# Shaping a nanobody against a helix-turn-helix protein

The target was a helix-turn-helix domain-containing protein from Bacteroidota.

Target sequence: MNKPTLRKNEIAEQYLTFLDRHIDDVIKGNEQEFFSIKHIASTLAVSHTHFTDTIKKVLGKHPCFFYDEKIIEKAKEMLGEKDMQPSVVAKKLTYDPSNFSKFFKKWTGETPGMYKLHFQQV

Starting nanobody, numbered sequentially rather than by an antibody scheme: QVQLQESGGGLVQAGGSLRLSCAASGSIRRINLMGWYRQAPGKEREFVATISSDGNTKYADSVKGRFTISRDNAKNTVYLQMNSLKPEDTAVYYCAVAAEEGETGEEEENYWGQGTQVTVSS

Co-folded model of the target and the binder:
């Protein structure tokens, strides 16, 4: 039986769990910035290369994809809050508002302000 | 700061027509989306129509075929042509935009007008 396969699934699960906590810590202000992939790999006691290969093998995409995806999902949740402005969401996620708009539009097809206005109808 | 000025509301008989206008002014770099929303007494605000900067439109099912949204980018103005009006169209109509302020760079916010009353008598 392949021992590395069991450890690879465990690493992927730990990564996804860490992301949920870490993004929440950033939003709450408990963490001042998002960790790099290299830093996350270090906290999981794996090399950066091994970590990246493991996530690609287990989850099918580069670690950054899942990181960005989870940030976008949190952004959508915050934009759905009454009176939440796009610039406030960007700042809570430690983005420059301009960069956040580009990032959000790349993932969703619309700017945060457009999304919020359309969200009120769904 | 961006200001919205709505006009064109009033009293009209069922089957009649009205045209609403909303002009955006102030420190505007770009308007990503302009739209109309309405709120009848005792009801939640509901989506009516939006138009993006590239001319893409969306309509609520209840107004499709009767209402037409358009914009004049040179005047930063959005219009709502309302035909075949029904008593159930009676509401306060609000203009909303997702806009970037010119003086603060690329910060996008949502802005709302004060509303204009539309009353459709039977």
């Amino acid at each position: 039986m392949n021992k590395p396969t069991l450890r690879k699934n465990e690493i992927a699960e730990q990564y996804l769990t860490f992301l949920d906590r870490h993004i929440d810590d950033v939003i709450k202000g408990n963490e001042q910035e998002f960790f790099s992939i290299k830093h996350i790999a270090s906290t999981l006691a794996v090399s950066h290369t091994h970590f990246t290969d493991t996530i690609k093998k287990v989850l099918g995409k580069h670690p950054c994809f899942f990181y960005d995806e989870k940030i976008i999902e949190k952004a959508k949740e915050m934009l759905g809050e009454k009176d939440m402005q796009p610039s406030v969401v960007a700042k809570k996620l430690t983005y420059d508002p301009s960069n956040f708009s580009k990032f959000f539009k790349k993932w969703t097809g619309e700017t945060p302000g457009m999304y919020k206005l359309h969200f009120q109808q769904v | 700061q961006v200001q919205l000025q709505e006009s064109g509301g009033g009293l009209v008989q069922a089957g009649g027509s009205l045209r609403l206008s909303c002009a955006a002014s102030g420190s505007i770099r770009r308007i990503n989306l302009m739209g109309w929303y309405r709120q009848a007494p005792g009801k939640e605000r509901e989506f009516v129509a939006t138009i993006s900067s590239d001319g893409n439109t969306k309509y609520a099912d209840s107004v499709k075929g009767r209402f037409t949204i358009s914009r004049d980018n040179a005047k930063n103005t959005v219009y709502l042509q309302m035909n075949s009006l029904k008593p159930e169209d009676t509401a306060v109509y609000y203009c909303a935009v997702a806009a970037e302020e010119g003086e603060t760079g690329e910060e996008e916010e949502n802005y709302w007008g004060q509303g204009t009353q539309v009353t459709v008598s039977s």

All structures and binding changes here were computed, not measured, and reflect how a structure prediction model judged each variant's interface.

## CDR1, CDR2 and the target's Met114–His118 stretch

The first step made two replacements in the nanobody, asparagine 32 to leucine in CDR1 and glutamate 100 to tyrosine in CDR3, and the result ranked far worse than the starting sequence. Asn32 had rested against the target's Met114, while Glu100 had no consistent partner. Leucine beside methionine is usually a reasonable hydrophobic match, yet the model could no longer place the nanobody with confidence. Either replacement could have been responsible. The starting design remained the parent sequence, meaning the best design so far, on which the next step was built.

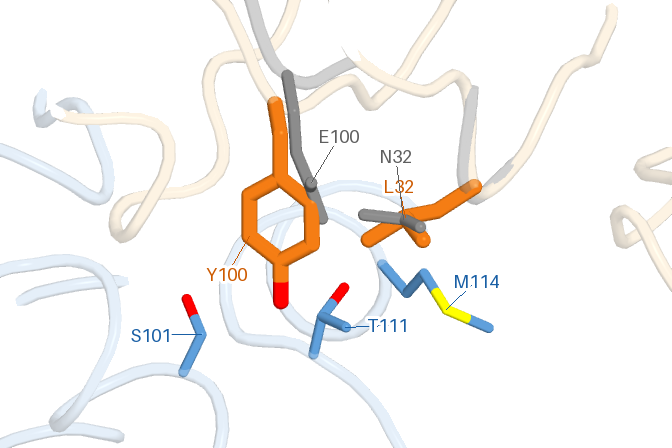
Asparagine 32 to leucine and glutamate 100 to tyrosine, overlaid on the parent pose, with old side chains in gray, new ones in orange, and the target's Ser101, Thr111 and Met114 in blue. Throughout, dashed lines are the polar contacts of just the one model drawn; the text goes by what most predictions agree on, which may be fewer bonds.

Changing threonine 50 to glutamine, in CDR2, was disfavored by the calculation. Thr50 had lain against the target's His118 and formed a hydrogen bond with it. Gln50 made no lasting contact with the target, and the nanobody adopted a different pose. Glutamine can also form hydrogen bonds, but its polar group sits farther from the backbone, which may have been the wrong reach for this histidine. Thr50 was retained.

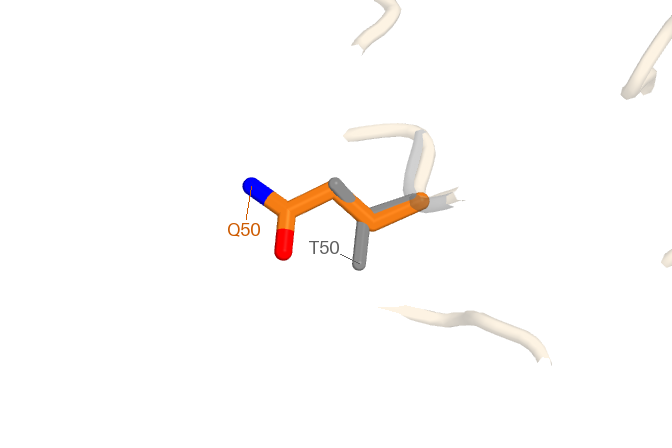
Threonine 50 to glutamine, with the parent nanobody overlaid on the new pose and no target residue near enough to draw.

## CDR3 around the target's Gly113

In CDR3, the replacement of asparagine 110 to aspartate was predicted to be very harmful. Asn110 had hydrogen-bonded through its backbone to the target's Gln85, and it had also bonded to the backbone of Gly113 and touched Leu117. With aspartate, no reliable pose emerged. The two side chains have nearly the same shape, so the likelier problem was chemical: aspartate brought a negative charge, which is costly to shield from water, into a largely nonpolar spot. The parent sequence stayed as it was.

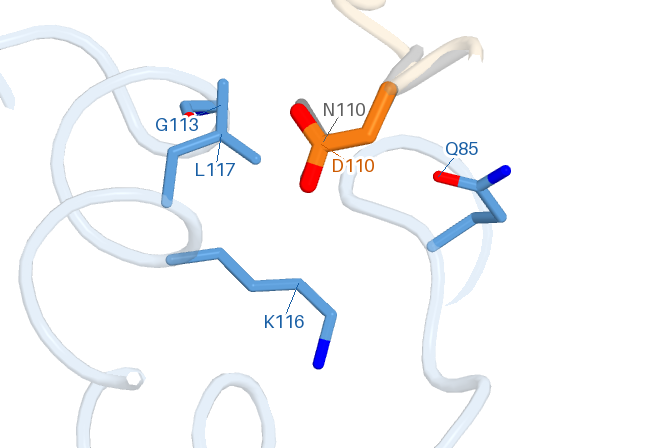
Asparagine 110 to aspartate, overlaid on the parent pose beside the target's Gln85, Gly113, Lys116 and Leu117.

The next step combined asparagine 32 to arginine in CDR1 with valine 97 to proline in CDR3. It ranked far worse and was dropped. In the parent sequence, Asn32 met the target's Met114 and Val97 only grazed its Leu117, whereas the variant had no dependable placement. Arginine might have been too bulky, or proline, which lacks a backbone NH, might have distorted the strand leading into CDR3. This step could not separate those possibilities.

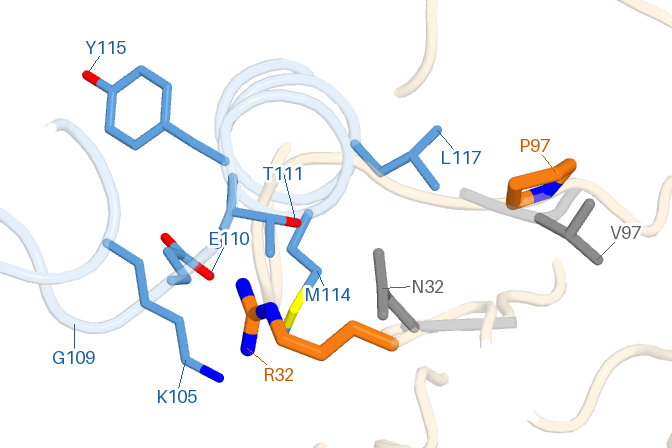
Asparagine 32 to arginine and valine 97 to proline, overlaid on the parent pose, with target residues including Thr111, Met114, Tyr115 and Leu117.

The calculation strongly disfavored alanine 98 to glycine, also in CDR3. Ala98 had sat against the target's Gly113, where the absence of a side chain lets a partner come close to the helix backbone. Without the alanine's methyl group, the model could not settle on a complex. Glycine probably gave up a snug contact and may also have loosened the loop, so the alanine stayed.

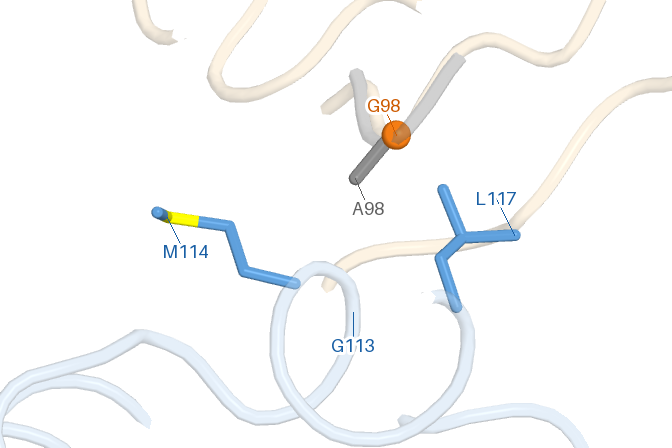
Alanine 98 to glycine, overlaid on the parent pose near the target's Gly113, Met114 and Leu117.

At the same position, alanine 98 to arginine ranked far worse than the parent sequence. The close fit against the target's Gly113 again gave way to an uncertain pose. A long, charged side chain presumably had no room where a methyl group had fitted. Together with the glycine result, this suggested a narrow size preference, and Ala98 was kept.

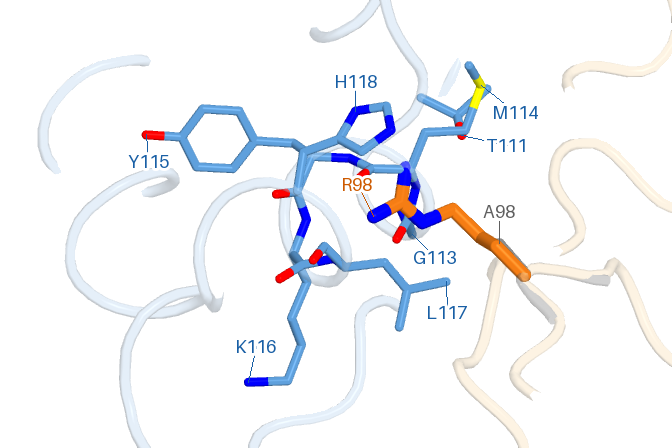
Alanine 98 to arginine, overlaid on the parent pose among target residues including Gly113, Met114, Leu117 and His118.

Changing asparagine 110 to histidine was predicted to be highly harmful and was not carried forward. Asparagine had linked the target's Gln85, Gly113 and Leu117, but the histidine variant could not be positioned convincingly. Histidine can both donate and accept hydrogen bonds, so the trouble may have been the size and rigidity of its ring so near the target's helix.

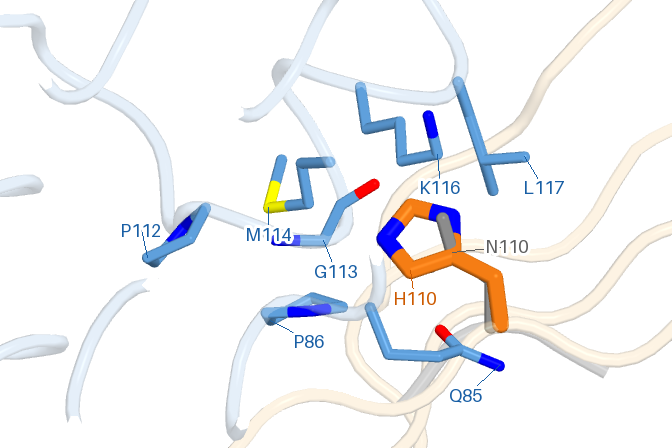
Asparagine 110 to histidine, overlaid on the parent pose, with target residues including Gln85, Pro86, Gly113 and Leu117.

## The acidic stretch of CDR3 and its neighbors

Glutamate 107 to lysine reversed a charge within a run of CDR3 glutamates, and the variant ranked better. Glu107 had touched the target's Ser87 and Pro97. Lys107 kept only the Ser87 contact, and the neighboring Glu106 stopped packing against the target's Ser98, although their backbones were hydrogen-bonded. These contacts did not explain the gain. One possibility was that lysine eased repulsion within a very acidic loop. The Lys107 variant became the parent sequence.

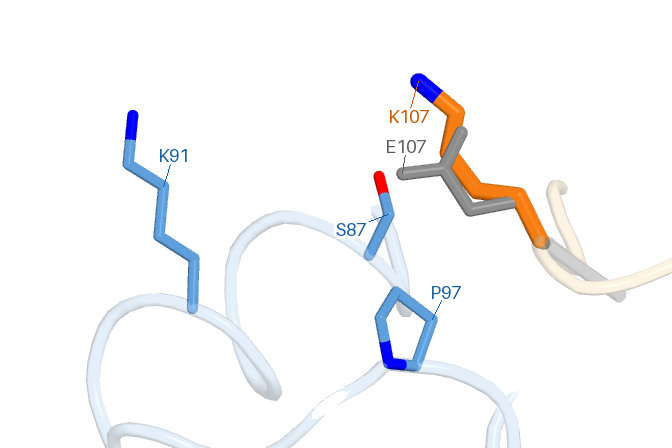
Glutamate 107 to lysine, with the target's Ser87, Lys91 and Pro97.

Two CDR3 replacements followed, alanine 96 to methionine and glutamate 108 to alanine, and the pair was strongly disfavored by the calculation. In the parent sequence, Ala96 touched the target's Leu117, while Glu108 hydrogen-bonded to the target's Thr111 and the backbone of Gly113. The variant yielded no trustworthy pose. Gly113 lay near the start of a helix, where exposed backbone NH groups tend to welcome a carboxylate, so removing Glu108 could have been costly. Crowding by methionine was also plausible, and neither replacement was kept.

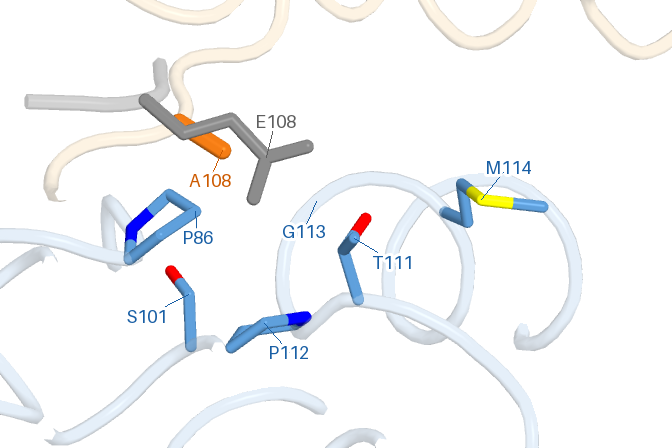
Glutamate 108 to alanine, overlaid on the parent pose, with target residues including Thr111, Pro112, Gly113 and Met114.

Glutamate 106 to aspartate, made together with asparagine 110 to valine, was predicted to be helpful. At position 106, the backbone-to-backbone hydrogen bond with the target's Ser98 gave way to packing against that serine. Val110 preserved the backbone bond to the target's Gln85 and lost the bond to Gly113. It nestled among the target's Pro86, Gly113, Lys116 and Leu117, whereas asparagine had packed only against Leu117.

A compact, branched hydrocarbon seemed well suited to a hollow lined by proline, leucine and the carbon chain of lysine. Valine was not tested without Asp106, however, so the gain belonged to the pair. Both joined Lys107 in the parent sequence.

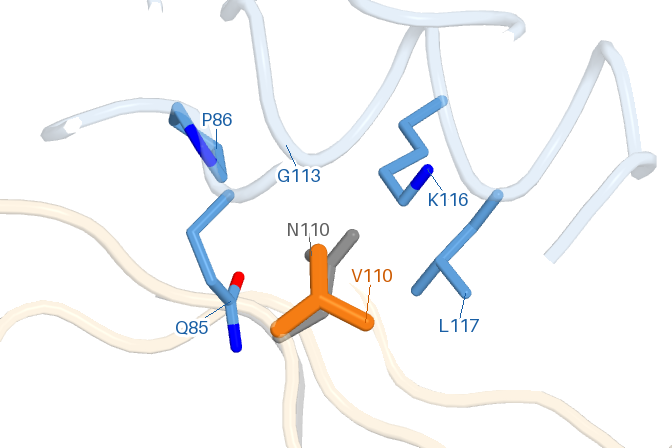
Asparagine 110 to valine, with the target's Gln85, Pro86, Gly113, Lys116 and Leu117.

From this new parent sequence, valine 110 to glutamine ranked far worse. Valine had occupied the space between the target's Pro86 and Leu117, and with glutamine the model lost confidence in the complex. Polarity alone was an unlikely cause, since asparagine had supported a pose here. Glutamine's extra length may have left its amide without room or a suitable partner. Val110 remained.

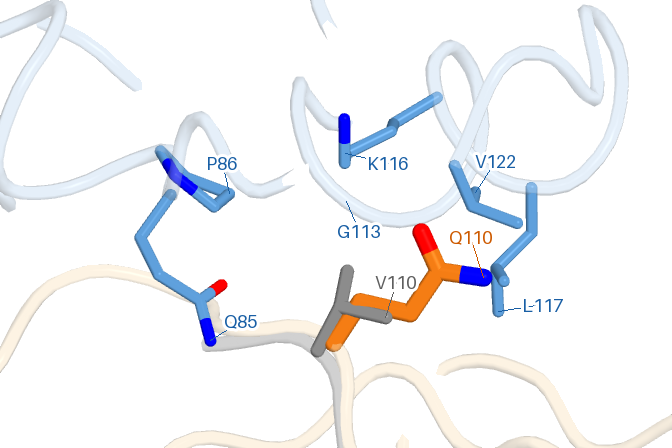
Valine 110 to glutamine, overlaid on the parent pose, with target residues including Pro86, Lys116, Leu117 and Val122.

The calculation also weighed valine 110 to methionine, and disfavored it heavily. Met110 retained the backbone hydrogen bond and all of valine's packing partners, and it added packing against the target's Gln85. Elsewhere, though, the nanobody's Ala96 lost touch with the target's Leu117. The longer side chain may have propped the surfaces apart, so that extra local contact came with a poorer overall fit. A size limit would also account for the histidine and glutamine results. Valine was kept.

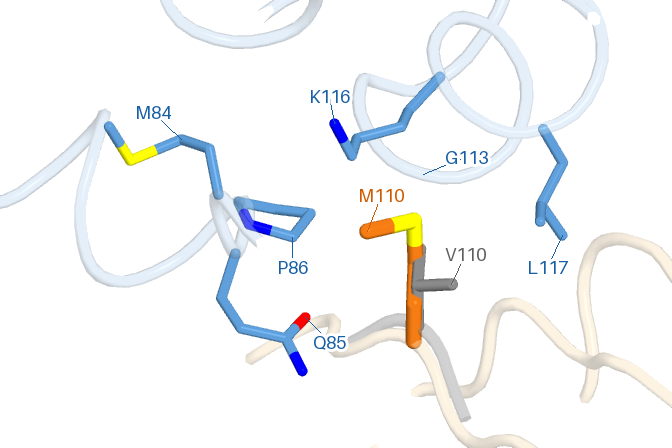
Valine 110 to methionine, with the target's Met84, Gln85, Pro86, Gly113, Lys116 and Leu117.

## Loop contacts at the target's Met114 and Ser87

Back in CDR1, asparagine 32 to aspartate was predicted to be harmful. Both side chains lay against the target's Met114, so the contacts offered no clear explanation. A negative charge may simply have been less comfortable than a neutral amide beside the nonpolar methionine. The parent sequence kept Asn32.

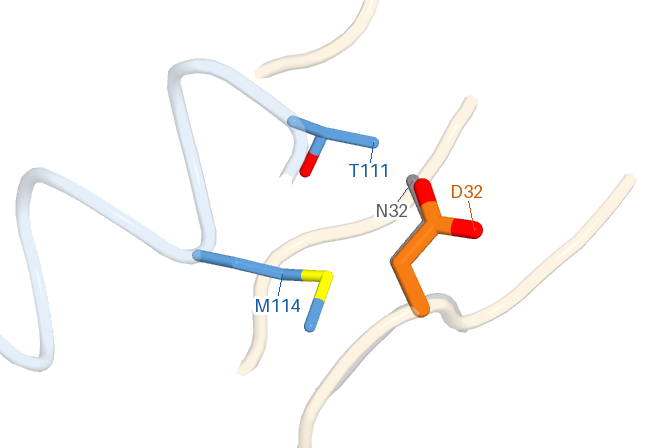
Asparagine 32 to aspartate, with the target's Thr111 and Met114.

With glutamate 109 to leucine in CDR3, the nanobody ranked far worse. Glu109 had leaned on the target's Gln85 and hydrogen-bonded to its Ser87, and the leucine variant had no well-defined binding pose. Leucine offers similar bulk, but its side chain cannot accept a hydrogen bond from serine, which suggested that this position depended on its polar end. The replacement was discarded.

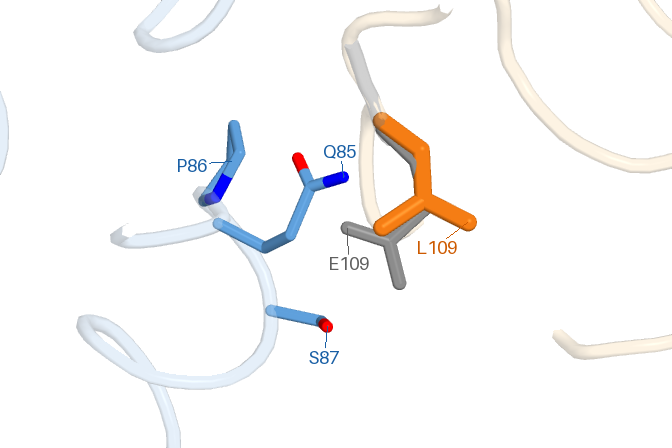
Glutamate 109 to leucine, overlaid on the parent pose beside the target's Gln85, Pro86 and Ser87.

Trimming leucine 33 to alanine in CDR1 was disfavored by the calculation. Leu33 had spanned the target's Met114, Leu117 and His118, while alanine reached only Met114. Other nanobody residues shifted as well. Thr50 lost its hydrogen bond to the target's His118, Ala96 parted from Leu117, and Val110 from Gly113. Thr50 and Ala98 both gained contact with the target's Leu117, but apparently not enough to compensate. Leucine's bulk seemed to help seat the whole helix face, and it was retained.

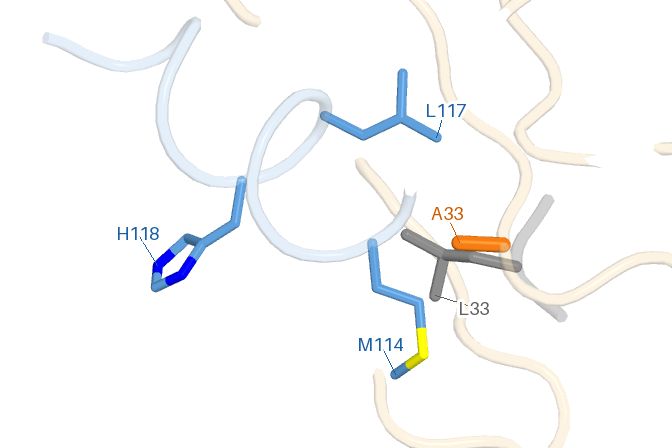
Leucine 33 to alanine, with the target's Met114, Leu117 and His118.

## The interface as a whole

The best design carried glutamate 106 to aspartate, glutamate 107 to lysine and asparagine 110 to valine. It ranked far better than the starting nanobody, and its interface was predicted with confidence.

Final sequence: QVQLQESGGGLVQAGGSLRLSCAASGSIRRINLMGWYRQAPGKEREFVATISSDGNTKYADSVKGRFTISRDNAKNTVYLQMNSLKPEDTAVYYCAVAAEEGETGDKEEVYWGQGTQVTVSS

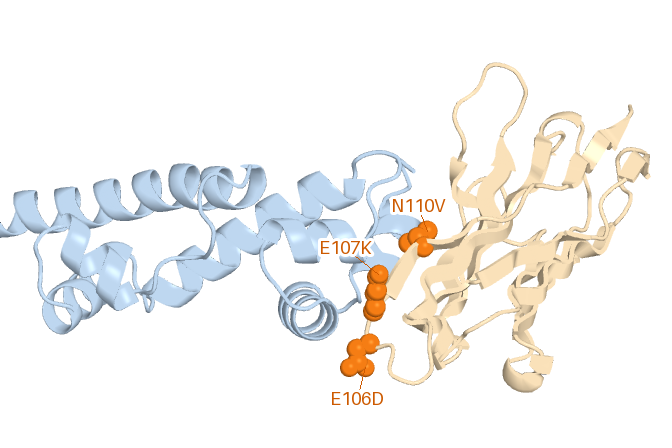
The final complex, with the target in pale blue, the nanobody in pale orange, and the side chains that differ from the start as orange spheres.

The predictions favored a binder that closely covered the target's helix from Gly113 to His118. The target's Leu117 was central, surrounded by the nanobody's Leu33, Ala96 and Val110 and the framework residues Tyr37 and Trp112. On the nanobody, the preferred side chains were a sizable hydrophobic one at 33, neutral asparagine at 32, short, hydrogen-bonding threonine at 50, and alanine at 98. Position 110 appeared to need something compact and uncharged, with valine present in the best design.

Beside this core, the favored designs kept Glu108 bonded to the target's Thr111 and Gly113 backbone, and Glu109 bonded to its Ser87, although only Glu109 was tested alone. Nanobody positions 106 and 107 had room for change. Lysine was preferred to glutamate at 107, and in the final model it touched both Ser87 and Pro97 of the target.

The predictions argued against larger or negatively charged side chains at 110, glycine or arginine at 98, a longer side chain at 50, and aspartate at 32. They also disfavored removing bulk at 33 or the polar group at 109. Overall, they favored side chains sized closely to the target's helix, with the neighboring hydrogen bonds left in place.